# Mutating a minibinder against a PIN domain-containing protein

Target, a PIN domain-containing protein from Hyphomicrobiales: MIGIDTNVLLRWLVDAGTIDDAPDQTHVVEDLILHSEEQFFVNHIVIAETIWVLRNRMGQKKTIIRDIIERILHAANVTVLDPDSVSSALNSFLNYPGDYSDHLIGEVNRKNGCRTTMTFDKAASKSPNFSELQR

Starting minibinder, 79 residues: SEYREVFEELKEKLSKLNAEDKIKLLKEMDKIGERLGSKLPKFDYSNIDPNEDPPGFLIFLKLILITMGIEVGKEALSQ

The predicted pose of the binder on its target:
Amino acid sequence: MIGIDTNVLLRWLVDAGTIDDAPDQTHVVEDLILHSEEQFFVNHIVIAETIWVLRNRMGQKKTIIRDIIERILHAANVTVLDPDSVSSALNSFLNYPGDYSDHLIGEVNRKNGCRTTMTFDKAASKSPNFSELQR
Amino acid sequence: SEYREVFEELKEKLSKLNAEDKIKLLKEMDKIGERLGSKLPKFDYSNIDPNEDPPGFLIFLKLILITMGIEVGKEALSQ
């Protein structure tokens, strides 16, 4: 099993002509993914950074991002850390304001026995996973 | 590589299609993948604006080929 970072995952998702910074690296990543018998491991940080890039650098709609990440979650050669929390955080990201990372924090904390997550972030506090700290 | 050749031909084919036919091609590729044994969830193409979201089409095209196999692309090109 081999871990991959955000740049590797992004080069897997995005065509070289679109990102335009290192097309040789994109082709290397594509060949690795297509020809390796290894399982590729993707952690929470990599998923969150990937979503941020798709949203804020590539202007993708939240529903498109959800569909992209859901395909990755079911890819036969990819293992994503805690895929149920990722899927739940994507659903919260669609239904409430706030960044994906906020919603992942809330979902992981709830899965681990937190009855709420306290935040100063008014956007994230619209989610039932959060309670707003005022001041 | 064989993947890159298939991808570039499909990218060229997409560039010549109108908005409705781009969506039809991606749906047909999902259908081919299902016939070839894929159990992956289908994309909801209703959220793509074919005229405003070109990176979305290419991302989905690439994901189909990488997750379902390039044989899906070869069959789509033969039609």

The target site is mostly helical, mixing hydrophobic residues (W12, L13, L34, I64, I68) with charged ones (D15, E30, D67, R71). All structures and binding changes here are computed, not measured. Each step mutates the parent sequence, meaning the best binder so far.

## Step 1: F7Y and K62R

Problem: F7 rests against target D15. K62 forms a salt bridge with target E30 and hydrogen bonds to the target backbone at R11 and V14. Are F7Y and K62R likely to strengthen binding?

Solution: No, they are predicted to weaken it. No reliable pose emerges. Arginine keeps the charge, but its broader tip may not fit.

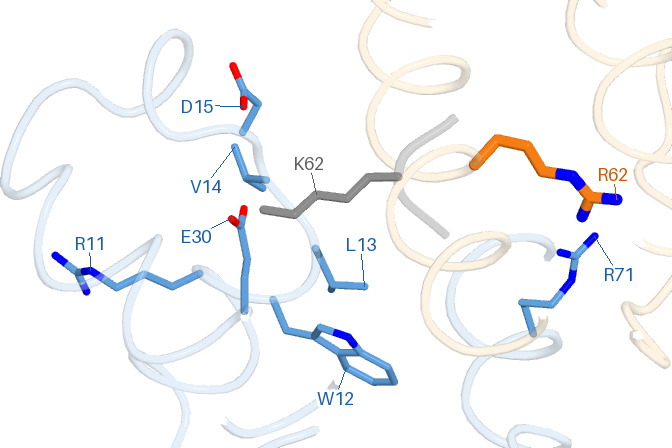
K62R overlaid on the parent pose near target R11, V14 and E30, with the old side chain gray, the new orange and target residues blue. Throughout, dashed lines are the polar contacts of just the one model drawn; a bond that most other predictions lack is treated as absent in the text.

## Step 2: K11Q and K62E

Problem: K11 pairs with target D15, and K62 with target E30. Do K11Q and K62E send binding up, down or leave it flat?

Solution: Down, in the prediction, with no dependable pose. Losing both positive charges probably costs both salt bridges.

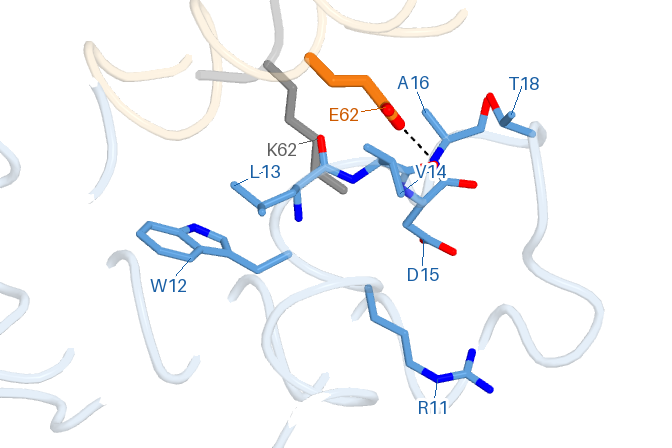
K62E near target R11, W12, V14 and D15.

## Step 3: F43W and K62W

Problem: F43 lies against target D67 and R71, and K62 bonds to the target backbone. Is the F43W/K62W variant stronger or weaker than the parent sequence?

Solution: Weaker, as modelled. Its placement is uncertain, but tryptophan seems unlikely to replace lysine's polar contacts.

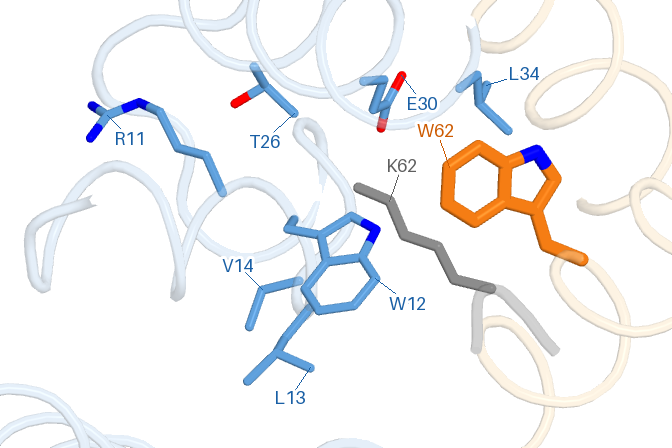
K62W overlaid on the parent pose near target W12, V14 and E30.

## Step 4: D30N and I59K

Problem: Binder D30 pairs with target R71, while I59 nestles against target M58 and I68. Do D30N and I59K make the binder stick better?

Solution: No, predicted binding worsens, and the pose is unresolved. Removing a salt bridge or burying a charge could be responsible.

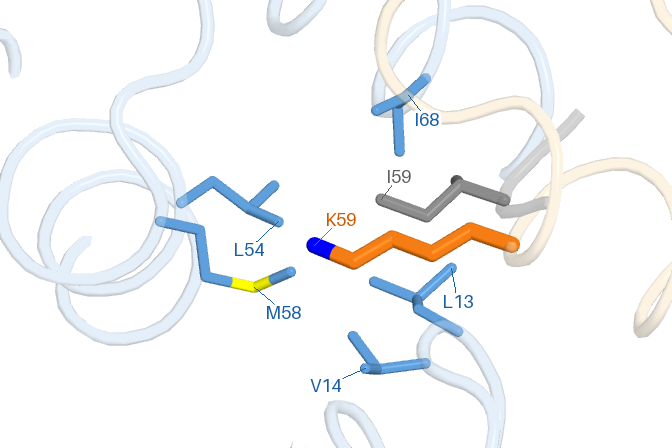
I59K overlaid on the parent pose among target L13, M58 and I68.

## Step 5: Y3R and I48F

Problem: Y3, in helix 1, touches target E30 and L34, while loop residue I48 grazes target I64. Evaluate Y3R with I48F: better, worse or equivalent?

Solution: About equivalent in predicted binding, so the parent sequence stays. F48 settles against target I64, while R3 only brushes target L34. Gains and losses, here and elsewhere, may cancel.

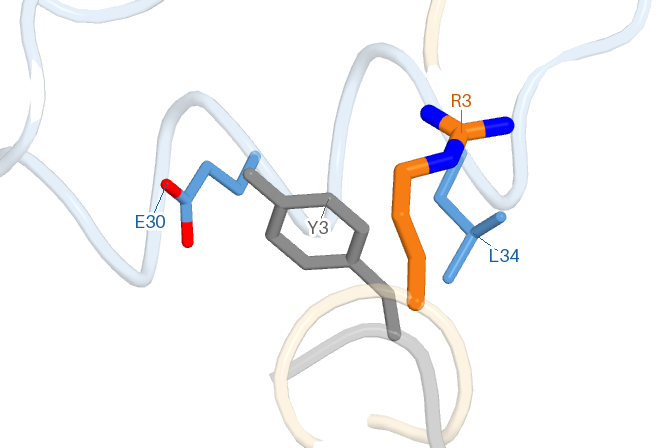
Y3R beside target E30 and L34.

## Step 6: R4V and L40A

Problem: R4 bridges to target D15 and E30, and loop residue L40 leans on target R71 and H74. Is R4V/L40A worth synthesizing for tighter binding?

Solution: No, it is expected to bind worse. No clear pose forms, and the shorter side chains plausibly sacrifice charge pairing and packing.

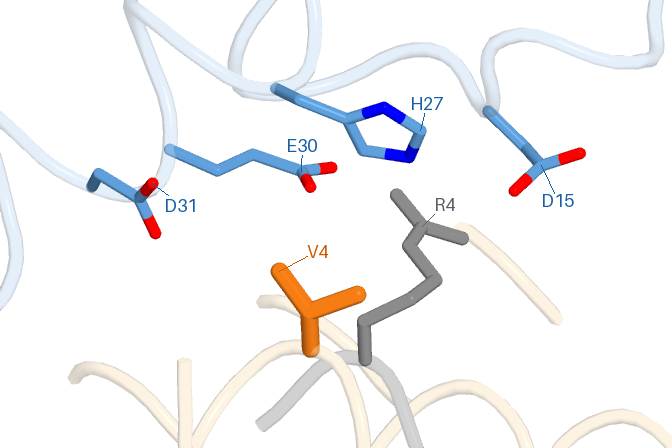
R4V near target D15, H27 and E30.

## Step 7: P55T and K62Y

Problem: In helix 3, P55 skims target M58 and Q60, and K62 pairs with target E30. Are P55T and K62Y likely to strengthen binding?

Solution: No, computed binding weakens, without a trustworthy pose. Tyrosine's bulk and lack of charge may be the trouble.

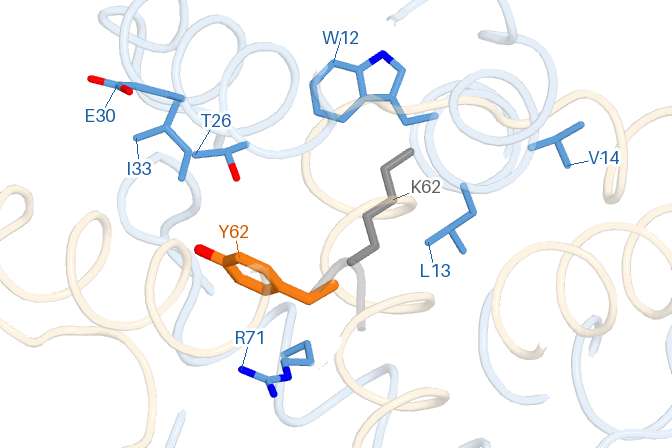
K62Y near target W12, V14 and E30.

## Step 8: R4E and F7N

Problem: In helix 1, R4 pairs with target D15 and E30, and F7 covers that same D15. Up, down or flat: how does R4E/F7N affect binding?

Solution: Down, by prediction. The pose is uncertain, but glutamate would probably repel the acids that arginine attracts.

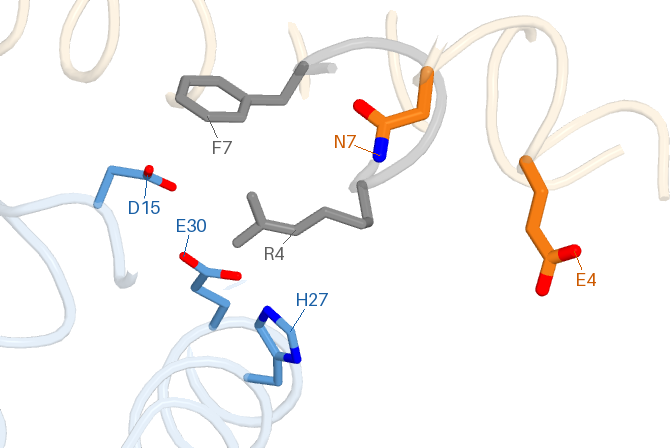
R4E and F7N overlaid on the parent pose near target D15, H27 and E30.

## Step 9: D53Q and L63I

Problem: Loop residue D53 has no consistent target partner, while L63 sits against target L13 and I68. Is D53Q/L63I a stronger or weaker binder?

Solution: Weaker, as computed, with no reliable contacts to explain it. Isoleucine's branching near the backbone might fit poorly.

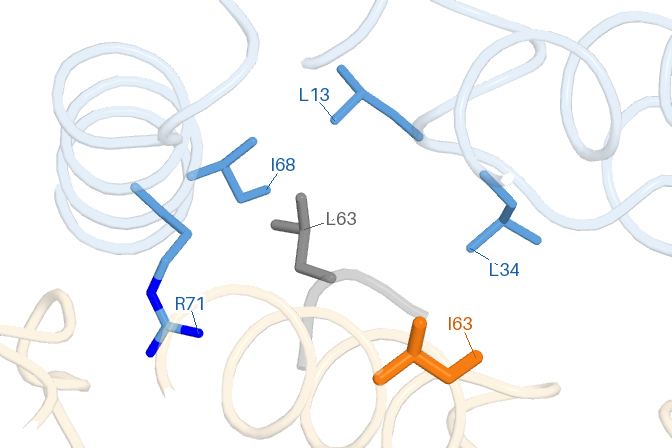
L63I overlaid on the parent pose near target L13, I68 and R71.

## Step 10: L40Q and I66R

Problem: L40 contacts target R71 and H74, and I66, in helix 3, meets target W12. Do L40Q and I66R help the binder stick?

Solution: No, modelled binding worsens, and no convincing pose appears. Both mutations put polar groups where hydrophobic packing may be needed.

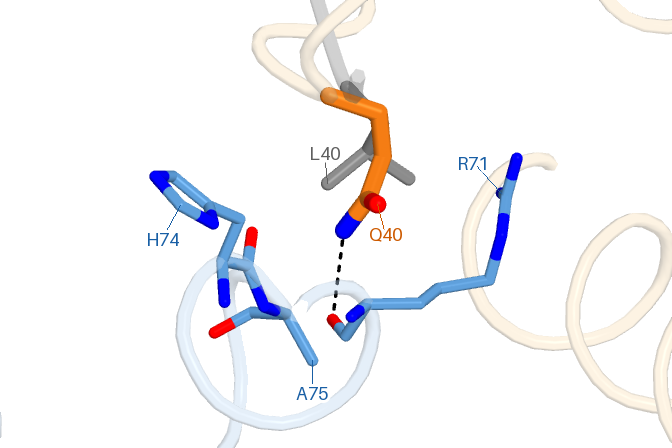
L40Q beside target R71, H74 and A75.

## Step 11: D30E and I66M

Problem: Binder D30, in helix 2, pairs with target R71, and I66 touches target W12. Evaluate D30E with I66M: better, worse or equivalent?

Solution: A far better predicted binder, which becomes the parent sequence. Binder E30 keeps the salt bridge, while M66 reaches target E30, I33 and L34 as well as W12. Flexible methionine may fill this patch more fully, though glutamate's extra reach could also contribute.

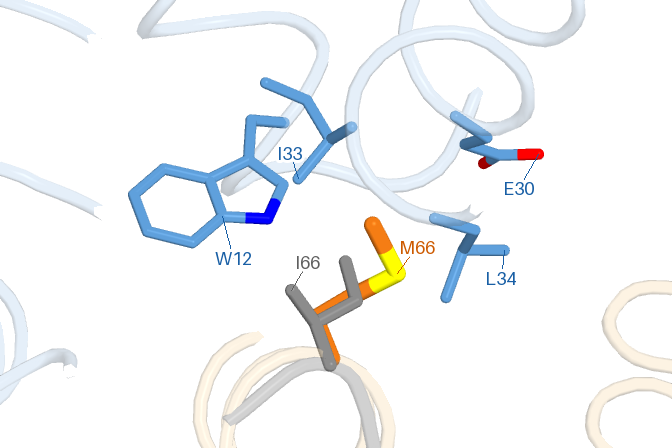
I66M with target W12, E30, I33 and L34.

## Step 12: Y3F and D53N

Problem: Y3 rests on target E30 and L34, and D53 now hydrogen bonds to target Q60. Is Y3F/D53N worth synthesizing for tighter binding?

Solution: Yes, predicted binding improves greatly, and both mutations join the parent sequence. F3 and N53 keep the same partners, so contacts do not explain the gain. Shedding a hydroxyl and a charge may make burial less costly.

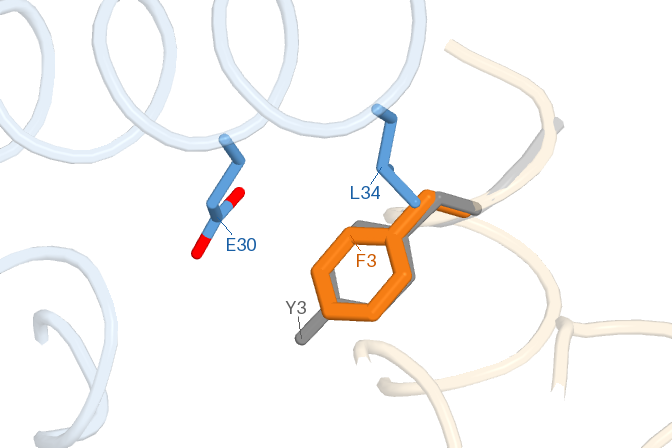
Y3F beside target E30 and L34.

## Step 13: F7R and E30D

Problem: F7 lies against target D15, and binder E30 pairs with target R71. Are F7R and E30D likely to strengthen binding?

Solution: No, they are predicted to weaken it sharply, leaving no dependable pose. Lost aromatic packing, the shorter acid, or both may be responsible.

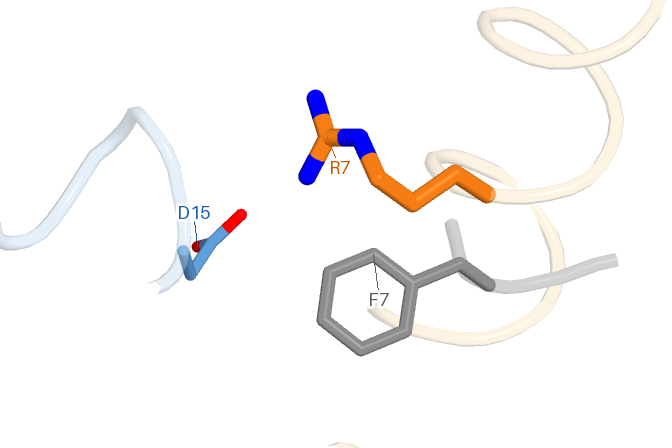
F7R overlaid on the parent pose beside target D15.

## Step 14: P41W and K62Y

Problem: Loop residue P41 touches target H74, and its backbone hydrogen bonds to target R71. K62 bonds to the target's backbone and E30. Is binding up, down or flat with P41W/K62Y?

Solution: Far down, as modelled, with the pose unresolved. Removing proline may loosen the loop, while tyrosine again lacks lysine's charge.

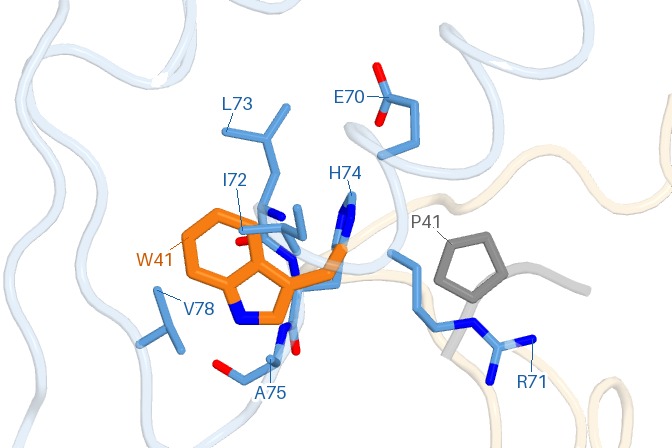
P41W overlaid on the parent pose near target E70, R71 and H74.

## Step 15: F3K and R4T

Problem: F3 contacts target E30 and L34, while R4 engages target D15, H27 and E30. Is F3K/R4T stronger or weaker than the parent sequence?

Solution: Much weaker, by prediction. K3 hardly reaches target L34, and T4 hydrogen bonds to target H35, probably a poor exchange for aromatic packing and salt bridges.

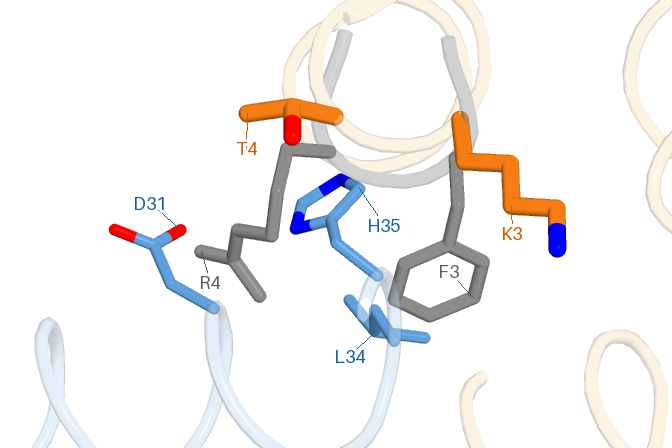
R4T and F3K near target D31, L34 and H35, with the parent binder overlaid on the new pose.

## Step 16: F3K and I64W

Problem: F3 sits on target E30 and L34, and binder I64, in helix 3, grazes target R71. Do F3K and I64W make the binder stick better?

Solution: No, computed binding is far worse. K3 keeps only target L34, and W64 presses on target R71, which loses its hydrogen bond to binder T67. Losing the F3 ring or crowding that arginine may be costly.

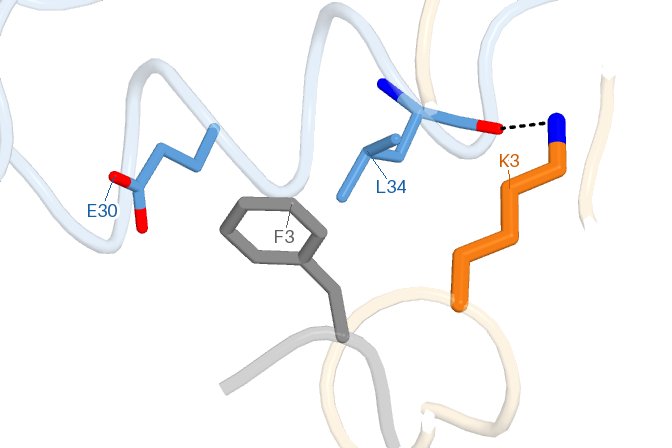
F3K beside target E30 and L34.

## Step 17: K42Y and I64A

Problem: Binder K42, in a loop, and binder I64 both lightly brush target R71. Evaluate K42Y with I64A: better, worse or equivalent?

Solution: A far worse predicted binder. Neither new residue holds a steady target contact, and the binder's P41 and D44 lose their backbone hydrogen bonds to target R71 and D67. The original side chains may help position this loop.

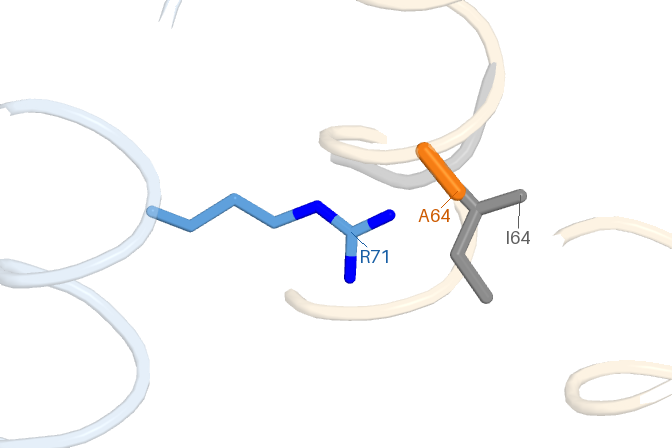
I64A near target R71.

## The resulting design

The best predicted binder comes from step 12. It carries Y3F, D30E, D53N and I66M and ranks far above the start.

Final sequence: SEFREVFEELKEKLSKLNAEDKIKLLKEMEKIGERLGSKLPKFDYSNIDPNENPPGFLIFLKLILMTMGIEVGKEALSQ

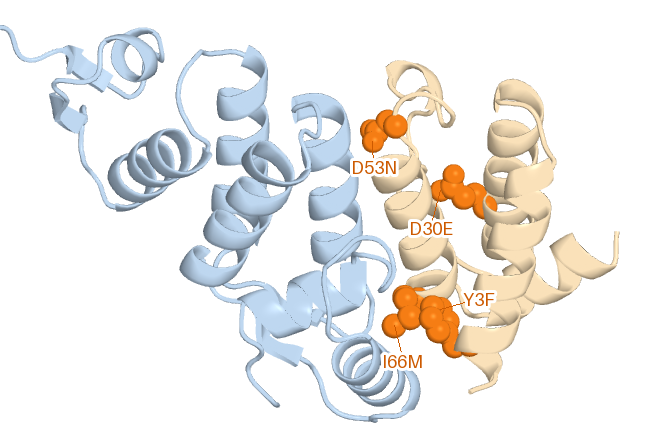
The final complex, with the target pale blue, the binder pale orange and side chains that differ from the start as orange spheres.

## What this target wants

Because the mutations come in pairs, preferences at single positions are inferences. The predictions favor a hydrophobic face on binder helix 3: I59, F60 and L63 against target L13, M58, I64 and I68, and flexible M66 across target W12, I33 and L34. Beside them, K62 reaches the target's backbone and E30. Every variant replacing it is predicted to bind worse, even with arginine.

On binder helix 1, they favor phenylalanine at positions 3 and 7, with positive R4 and K11 facing the target's acids. Binder E30 supplies an acid for target R71, and neutral N53 a hydrogen bond for target Q60. The binder loop carrying L40, P41, F43 and D44 lies along target D67, R71 and H74.

The predictions argue against putting charges on the hydrophobic face, removing salt bridges, or assuming that lightly contacting residues such as binder K42 and I64 are free to change.